Target sequence: MAPSSTGAAPTSTQIAGKNGTEYTVEGPILAKWETLNDEQKKDLGAPYDNQKNTLDNSGVYQQYDGGVLIYRNGGPVYLVWGKIRDAWNDNQASQGKLGYPTADEMKEPDGSYKSTFEHGTITWKEGDEKATVTAS

Starting binder sequence: QVQLQESGGGLVQPGGSLRLSCAASGSSVTDYPMGWYRQPPGKQREWVATITRSGDTNYADSVKGRFAISRDNAKNTVYLQMNDLKPEDTAVYYCNAFHNMEASWGQGTQVTVSS

Predicted structure:
Amino acid sequence: MAPSSTGAAPTSTQIAGKNGTEYTVEGPILAKWETLNDEQKKDLGAPYDNQKNTLDNSGVYQQYDGGVLIYRNGGPVYLVWGKIRDAWNDNQASQGKLGYPTADEMKEPDGSYKSTFEHGTITWKEGDEKATVTAS
Amino acid sequence: QVQLQESGGGLVQPGGSLRLSCAASGSSVTDYPMGWYRQPPGKQREWVATITRSGDTNYADSVKGRFAISRDNAKNTVYLQMNDLKPEDTAVYYCNAFHNMEASWGQGTQVTVSS
């Protein structure tokens, strides 16, 4: 039975984390999360905290078991995960030399994965232990 | 969880040097990317330097060539060597341990560069 309400779609929702604690997923991050397909949502997993401002307050992020959804204020939300997230975190993520992601991860013609950032890229080829950081 | 305590701040004349220490407990300094930030009077906290878990270092343009971040794993301590200090380097200096978008912070140490 479809809802009979004529109200706007919710701008926030509660999503249970692994321990049963409910976390608010809202605003631009919720909008991005809803664009993810079922496999992406499964790989991303559940949130384990509410959204937070980045340390310098230039953006907003929310942590998930498998990755992070993050945006620079005024910009689009992007997903960073896997080995690329590990390398980005090692460089202090959005607060470090690479800055914020500027696109979701994409698969390159040579089969590697690439994420672009404000000041560089990170690439990872399946089977490699670590991703490669190229600052620009 | 890691706990951090800065030390080594003080009053120094322009052109002088100072070494800050950030002693960690509860975890190893090699488990985290570490950094130094500073908050000048009346301004927001700003990034100064970082060291990755593997030891790569990066610096803000305003301190390149004058400041050096380093790590002593045996003492579980991160350092910031500050040379050729200028009045604009006056700030409370904080170290942090960065983990997955979050940070553990020390309490800060005051550096004042004044004649």

The target was a mycobacterial LGFP repeat-containing protein, and the binder a nanobody, numbered sequentially along its chain. The site centred on the target's helix and loop from Arg85 to Lys97, flanked by strand residues including Tyr61 and Gln63 and loop residues including Tyr48 and Lys52. All structures were predicted, and the outcomes were computed from their interfaces rather than measured. Each design was compared with its parent, the best design up to that point.

Design 1 changed glutamate 102 to aspartate in CDR3. The glutamate had formed a salt bridge with target Lys52 but lay near the like-charged Asp49. Predicted binding rose sharply, and this design became the parent. Aspartate kept the bridge while avoiding Asp49, so shortening the side chain probably relieved repulsion.

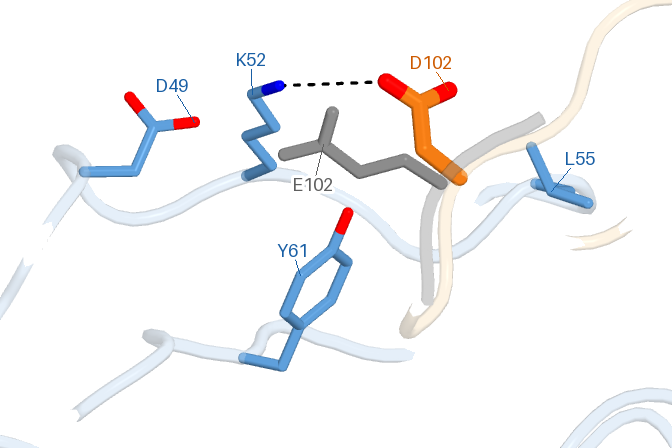
Glutamate 102 to aspartate near Asp49 and Lys52, with the old side chain gray, the new one orange and target residues blue. Each close-up shows one of several predicted models, with close polar atoms joined by dashes; only those that persist from model to model count as bonds in the text.

Design 2 changed histidine 99 to tryptophan and aspartate 102 to glutamate. The histidine had no steady contact; the aspartate paired with target Lys52. This was likely a much poorer binder than the parent. Tryptophan reached target Asp86, Asn89 and Asp90, but glutamate again approached Asp49, and that repulsion may have contributed.

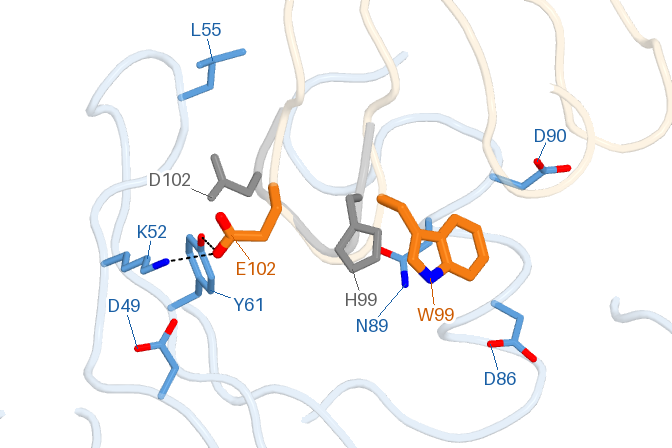
Histidine 99 to tryptophan and aspartate 102 to glutamate, with target Asp49, Lys52, Asp86, Asn89 and Asp90.

Design 3 changed threonine 52 to leucine in CDR2 and phenylalanine 98 to isoleucine in CDR3. The threonine had touched target Asp90, and the phenylalanine Leu55, Asn89, Gln92 and Ala93. The pair greatly weakened predicted binding. No reliable complex emerged, leaving the cause uncertain, although isoleucine lacks a ring's broad packing face.

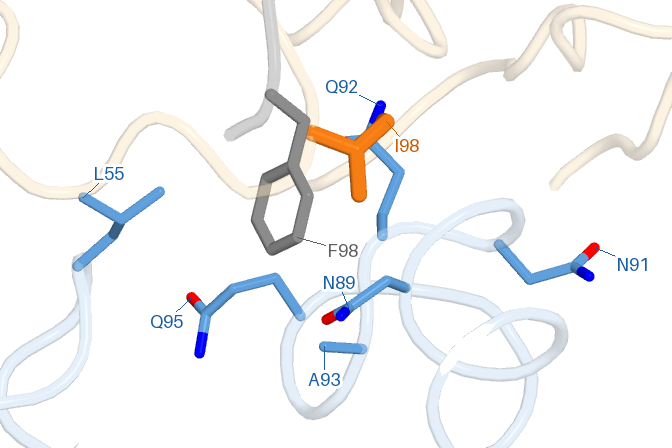
Phenylalanine 98 to isoleucine, overlaid on the parent's pose near target Leu55, Asn89, Gln92 and Ala93.

Design 4 changed phenylalanine 98 to tryptophan and methionine 101 to phenylalanine. Binder Phe98 had the contacts just described, while Met101 lay against target Tyr61, Trp88 and Ala93. The result was a stronger predicted hit and became the parent. Trp98 hydrogen-bonded to target Asn89 and reached Gln95, while Phe101 added Val68 and Ile70. Fuller packing plausibly outweighed the loss of binder Asp102's salt bridge.

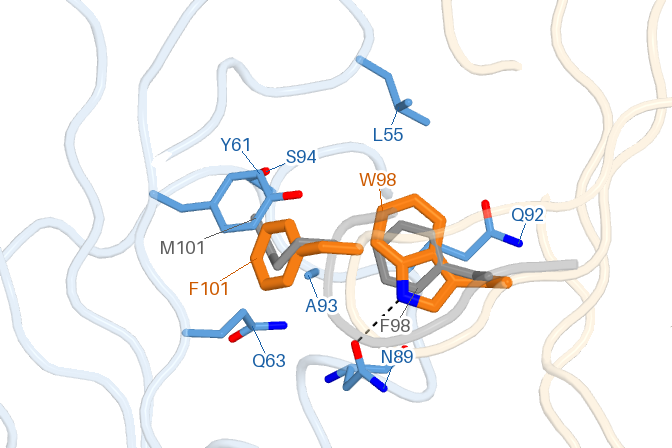
Phenylalanine 98 to tryptophan and methionine 101 to phenylalanine, with target Tyr61, Asn89, Gln92 and Ala93.

Design 5 changed arginine 53 to leucine in CDR2 and asparagine 100 to leucine in CDR3. The arginine had a salt bridge to target Asp90, and the asparagine hydrogen bonds to Tyr48 and Gln63. Following these mutations, predicted binding was greatly reduced. The binder could not be placed reliably, perhaps because leucine side chains can supply neither interaction.

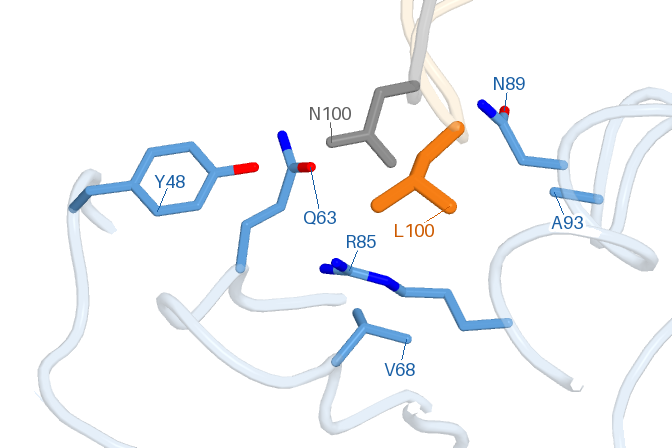
Asparagine 100 to leucine near target Tyr48, Gln63, Arg85 and Asn89.

Design 6 changed threonine 52 to isoleucine and arginine 53 to lysine, both at positions contacting target Asp90. Predicted binding fell steeply. Isoleucine touched target Asn91 instead, and lysine kept the salt bridge but lost the backbone hydrogen bond and packing, suggesting that charge alone was insufficient.

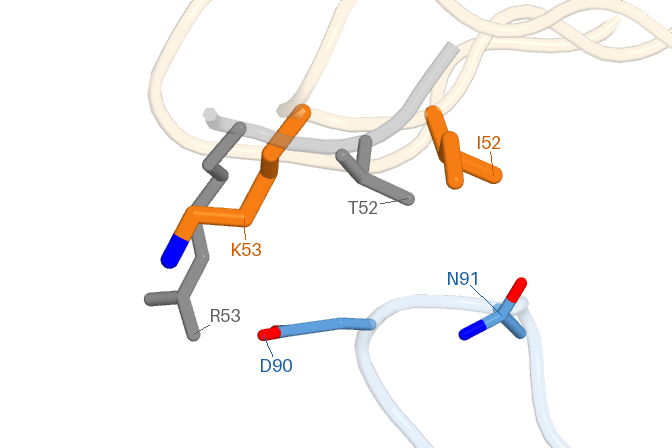
Threonine 52 to isoleucine and arginine 53 to lysine beside target Asp90 and Asn91.

Design 7 changed arginine 53 to tyrosine and phenylalanine 101 to tyrosine. The arginine had engaged target Asp90, and the phenylalanine the hydrophobic pocket of Tyr61, Val68, Ile70, Trp88 and Ala93. This binder was expected to be far poorer than the parent, and its placement was uncertain. Removing the charge or burying a hydroxyl could each have been costly.

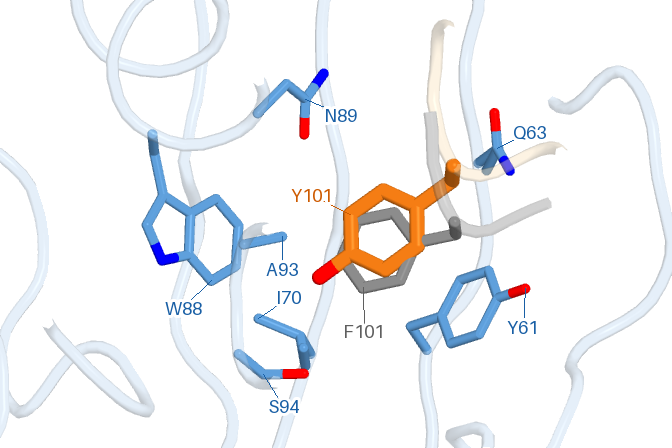
Phenylalanine 101 to tyrosine among target Tyr61, Ile70, Trp88 and Ala93.

Design 8 changed threonine 50 to histidine and arginine 53 to methionine. The threonine, in CDR2, had touched target Asn91 and Gln92, and the arginine Asp90. These mutations markedly weakened modelled binding. Histidine retained only Gln92, while methionine still touched Asp90 but could not form a salt bridge, a plausible part of the loss.

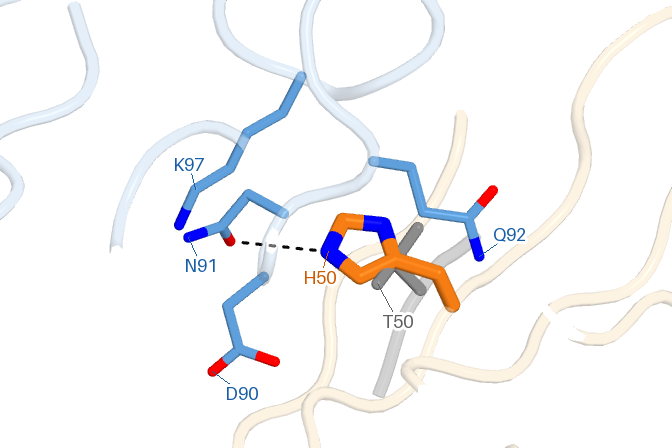
Threonine 50 to histidine near target Asn91 and Gln92.

Design 9 changed only arginine 53 to lysine, at the contact with target Asp90. It was a much weaker predicted hit than the parent. Lysine kept just the backbone hydrogen bond, and the bridge from binder Asp61 to target Lys97 also disappeared. Arginine's longer reach and broad guanidinium group probably held this region in place.

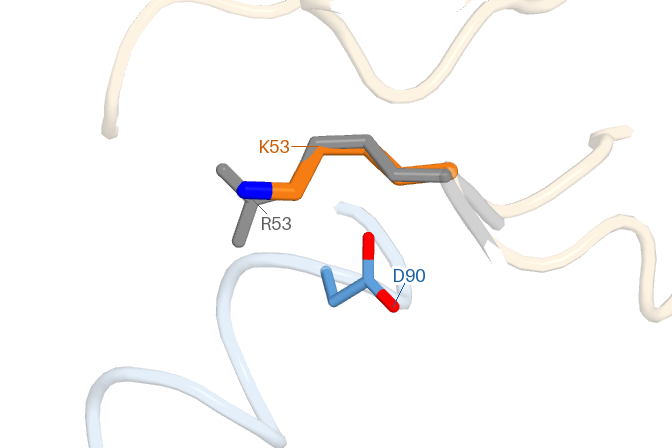
Arginine 53 to lysine beside target Asp90.

Design 10 changed glycine 35 to serine in CDR1 and asparagine 100 to tyrosine. The glycine had only grazed target Gln92; the asparagine bonded to Tyr48 and Gln63. Afterwards, predicted binding was sharply reduced. Serine hydrogen-bonded to target Gln92 and tyrosine lay against Arg85 and Asn89, but these gains apparently did not replace asparagine's side-chain hydrogen bonds.

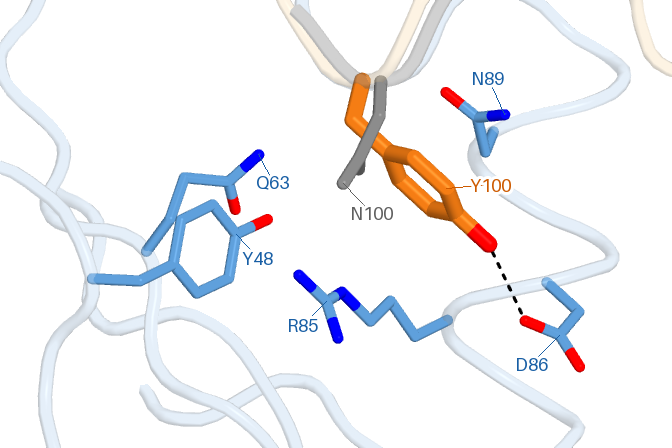
Asparagine 100 to tyrosine near target Tyr48, Gln63, Arg85 and Asn89.

Design 11 changed proline 33 to asparagine in CDR1 and aspartate 102 to lysine. The proline had contacted target Asp90 and, through its backbone, Gln92; the aspartate now only brushed Lys52 and Tyr61. Computed binding dropped steeply, with no dependable docking. A loosened CDR1 or a positive charge near target Lys52 might have been responsible.

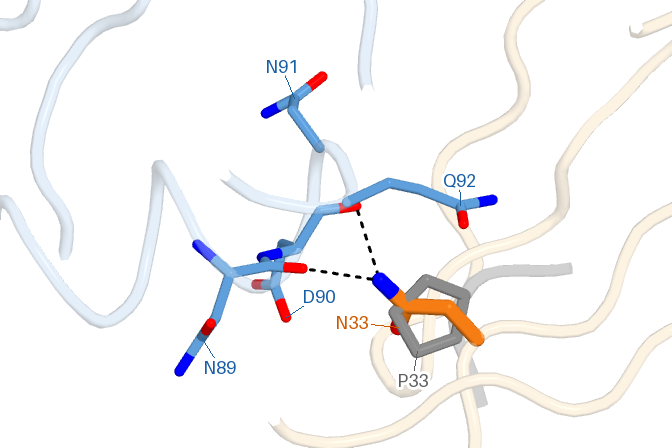
Proline 33 to asparagine near target Asp90 and Gln92.

Design 12 changed asparagine 58 to tyrosine in CDR2 and aspartate 102 to leucine. The asparagine had hydrogen-bonded to target Asn91 and touched Lys97, while the aspartate made little contact. This was likely a better binder, and both mutations were carried forward. Tyr58 spread across target Asn91, Lys97, Val133 and Ala135, whereas Leu102 stayed peripheral. The added hydrophobic contact offered an explanation, though neither mutation was tested alone.

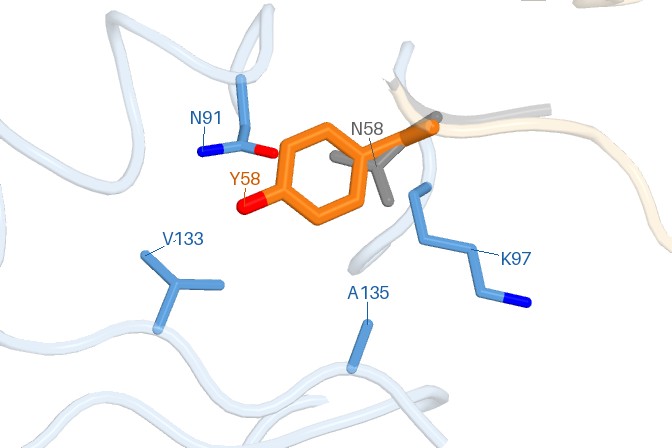
Asparagine 58 to tyrosine with target Asn91, Lys97, Val133 and Ala135.

Design 13 changed tyrosine 58 to asparagine and tryptophan 98 to phenylalanine. The tyrosine had covered the target's Val133 patch, and the tryptophan had bonded to Asn89. Together the reversions greatly weakened predicted binding. Asn58 no longer reached target Val133 or Ala135, and Phe98 regained Leu55 but lost Gln95 and the hydrogen bonds, consistent with a benefit from one or both larger residues.

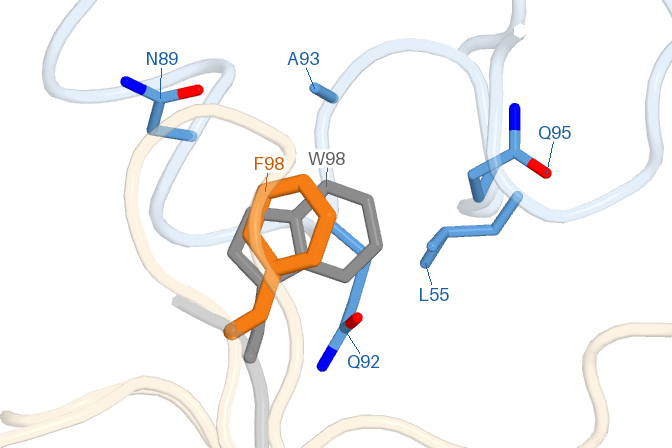
Tryptophan 98 to phenylalanine near target Leu55, Asn89 and Gln95.

Design 14 changed asparagine 100 to threonine and phenylalanine 101 to methionine, residues that had bonded to target Tyr48 and Gln63 and filled the hydrophobic pocket, respectively. It was a far weaker predicted hit, without a trustworthy binding mode. Threonine may have been too short for those bonds, but the two effects could not be separated.

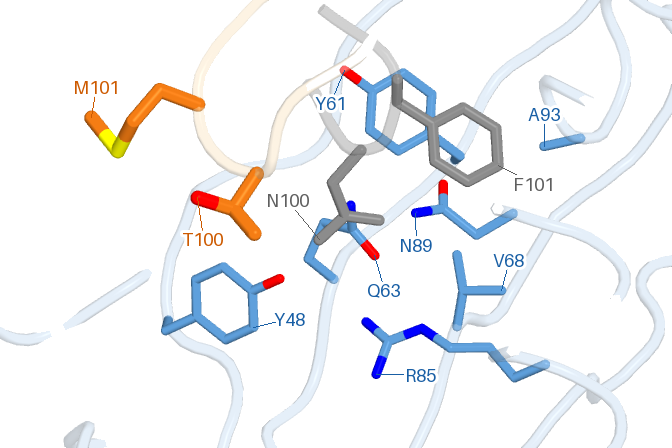
Asparagine 100 to threonine and phenylalanine 101 to methionine, overlaid on the parent's pose near target Tyr48, Tyr61 and Gln63.

Design 15 changed only phenylalanine 101 to methionine, in the same pocket. Following this mutation, predicted binding was reduced. Methionine kept target Tyr61 and Ala93 but lost Val68, Ile70 and Trp88, suggesting that the ring filled the space better.

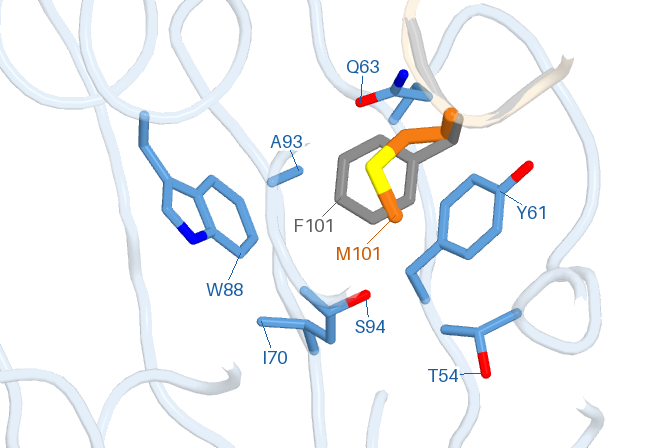
Phenylalanine 101 to methionine among target Tyr61, Ile70, Trp88 and Ala93.

Design 16 changed tyrosine 58 to leucine and phenylalanine 101 to arginine, replacing the rings at the target's Val133 patch and Tyr61 pocket. Predicted binding declined steeply, and no credible complex was obtained. A charge in the hydrophobic pocket was a plausible cause, though leucine may also have contributed.

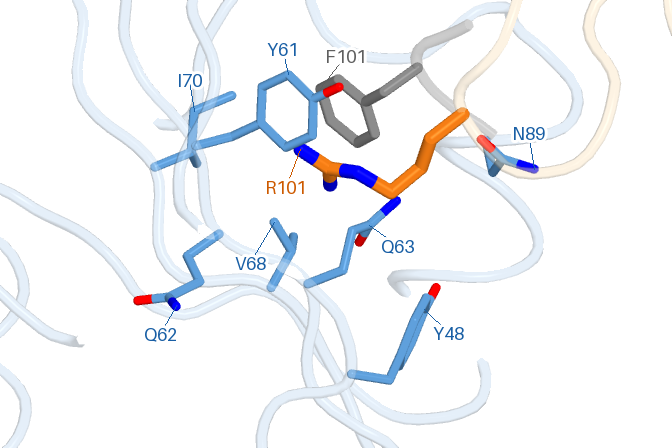
Phenylalanine 101 to arginine, overlaid on the parent's pose near target Tyr61, Val68 and Ile70.

Design 17 changed only proline 33 to glutamine, where the proline had rested against target Asp90. This was likely a much poorer binder than the parent. Its position was unresolved, so contacts gave no explanation; proline's compact, rigid ring may have been needed to shape CDR1.

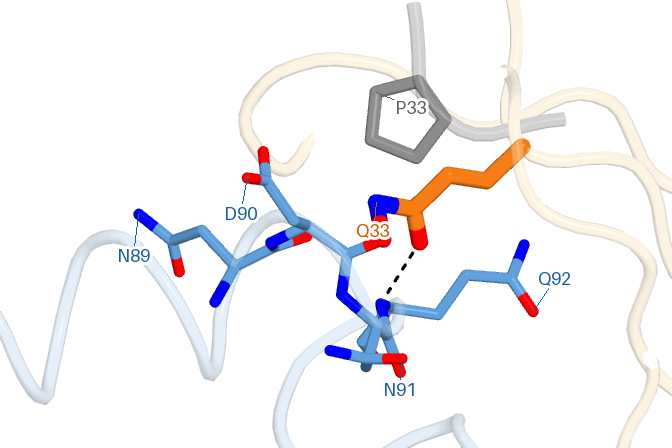
Proline 33 to glutamine near target Asp90 and Gln92.

Design 18 changed glycine 35 to lysine and threonine 52 to valine. The glycine had skimmed target Gln92, and the threonine touched Asp90. The mutations severely weakened predicted binding and left the complex ill-defined. Lysine may have crowded the interface, or the threonine hydroxyl may have mattered.

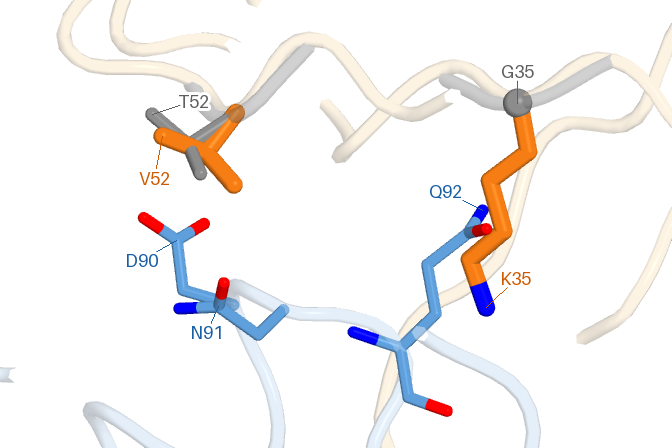
Glycine 35 to lysine and threonine 52 to valine, overlaid on the parent's pose near target Asp90 and Gln92.

Design 12 was the best overall, with a confidently modelled interface and far better predicted binding than the start. It carried Tyr58, Trp98, Phe101 and Leu102.

Final binder sequence: QVQLQESGGGLVQPGGSLRLSCAASGSSVTDYPMGWYRQPPGKQREWVATITRSGDTYYADSVKGRFAISRDNAKNTVYLQMNDLKPEDTAVYYCNAWHNFLASWGQGTQVTVSS

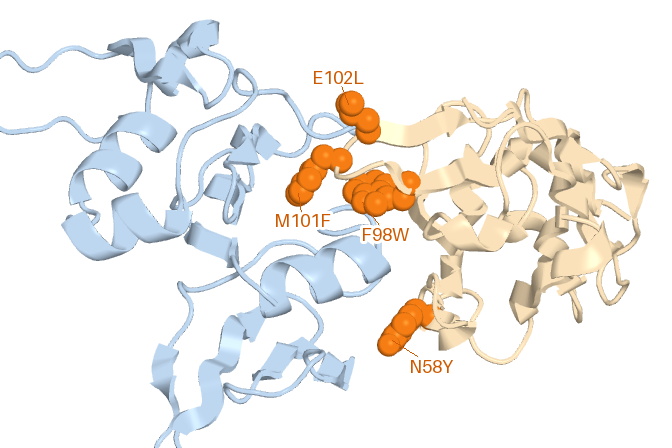
The final complex, with the target pale blue, the binder pale orange and side chains differing from the start as orange spheres.

For this target, the predictions favored aromatic packing around a preserved polar core. Binder position 101 preferred phenylalanine in the pocket of target Tyr61, Val68, Ile70, Trp88 and Ala93. The best design also placed Trp98 against target Asn89 and Tyr58 over Val133 and Ala135, although neither was tested alone. Target Asp90 was best met by binder Arg53, which even lysine could not replace, alongside Pro33 and Thr52. Binder Asn100 supplied hydrogen bonds to target Tyr48 and Gln63, while Tyr37, Thr50 and Asn96 bonded to target Gln92, and binder Trp47 and Asp61 engaged Lys97.

The predictions argued against replacing binder Arg53 or Pro33, and against a glutamate at 102 near target Asp49; that position did not need a salt bridge. More tentatively, because the evidence came from paired mutations, they favored keeping binder Gly35, His99, Asn100 and the threonines at 50 and 52, and keeping polar or charged side chains out of the hydrophobic pocket.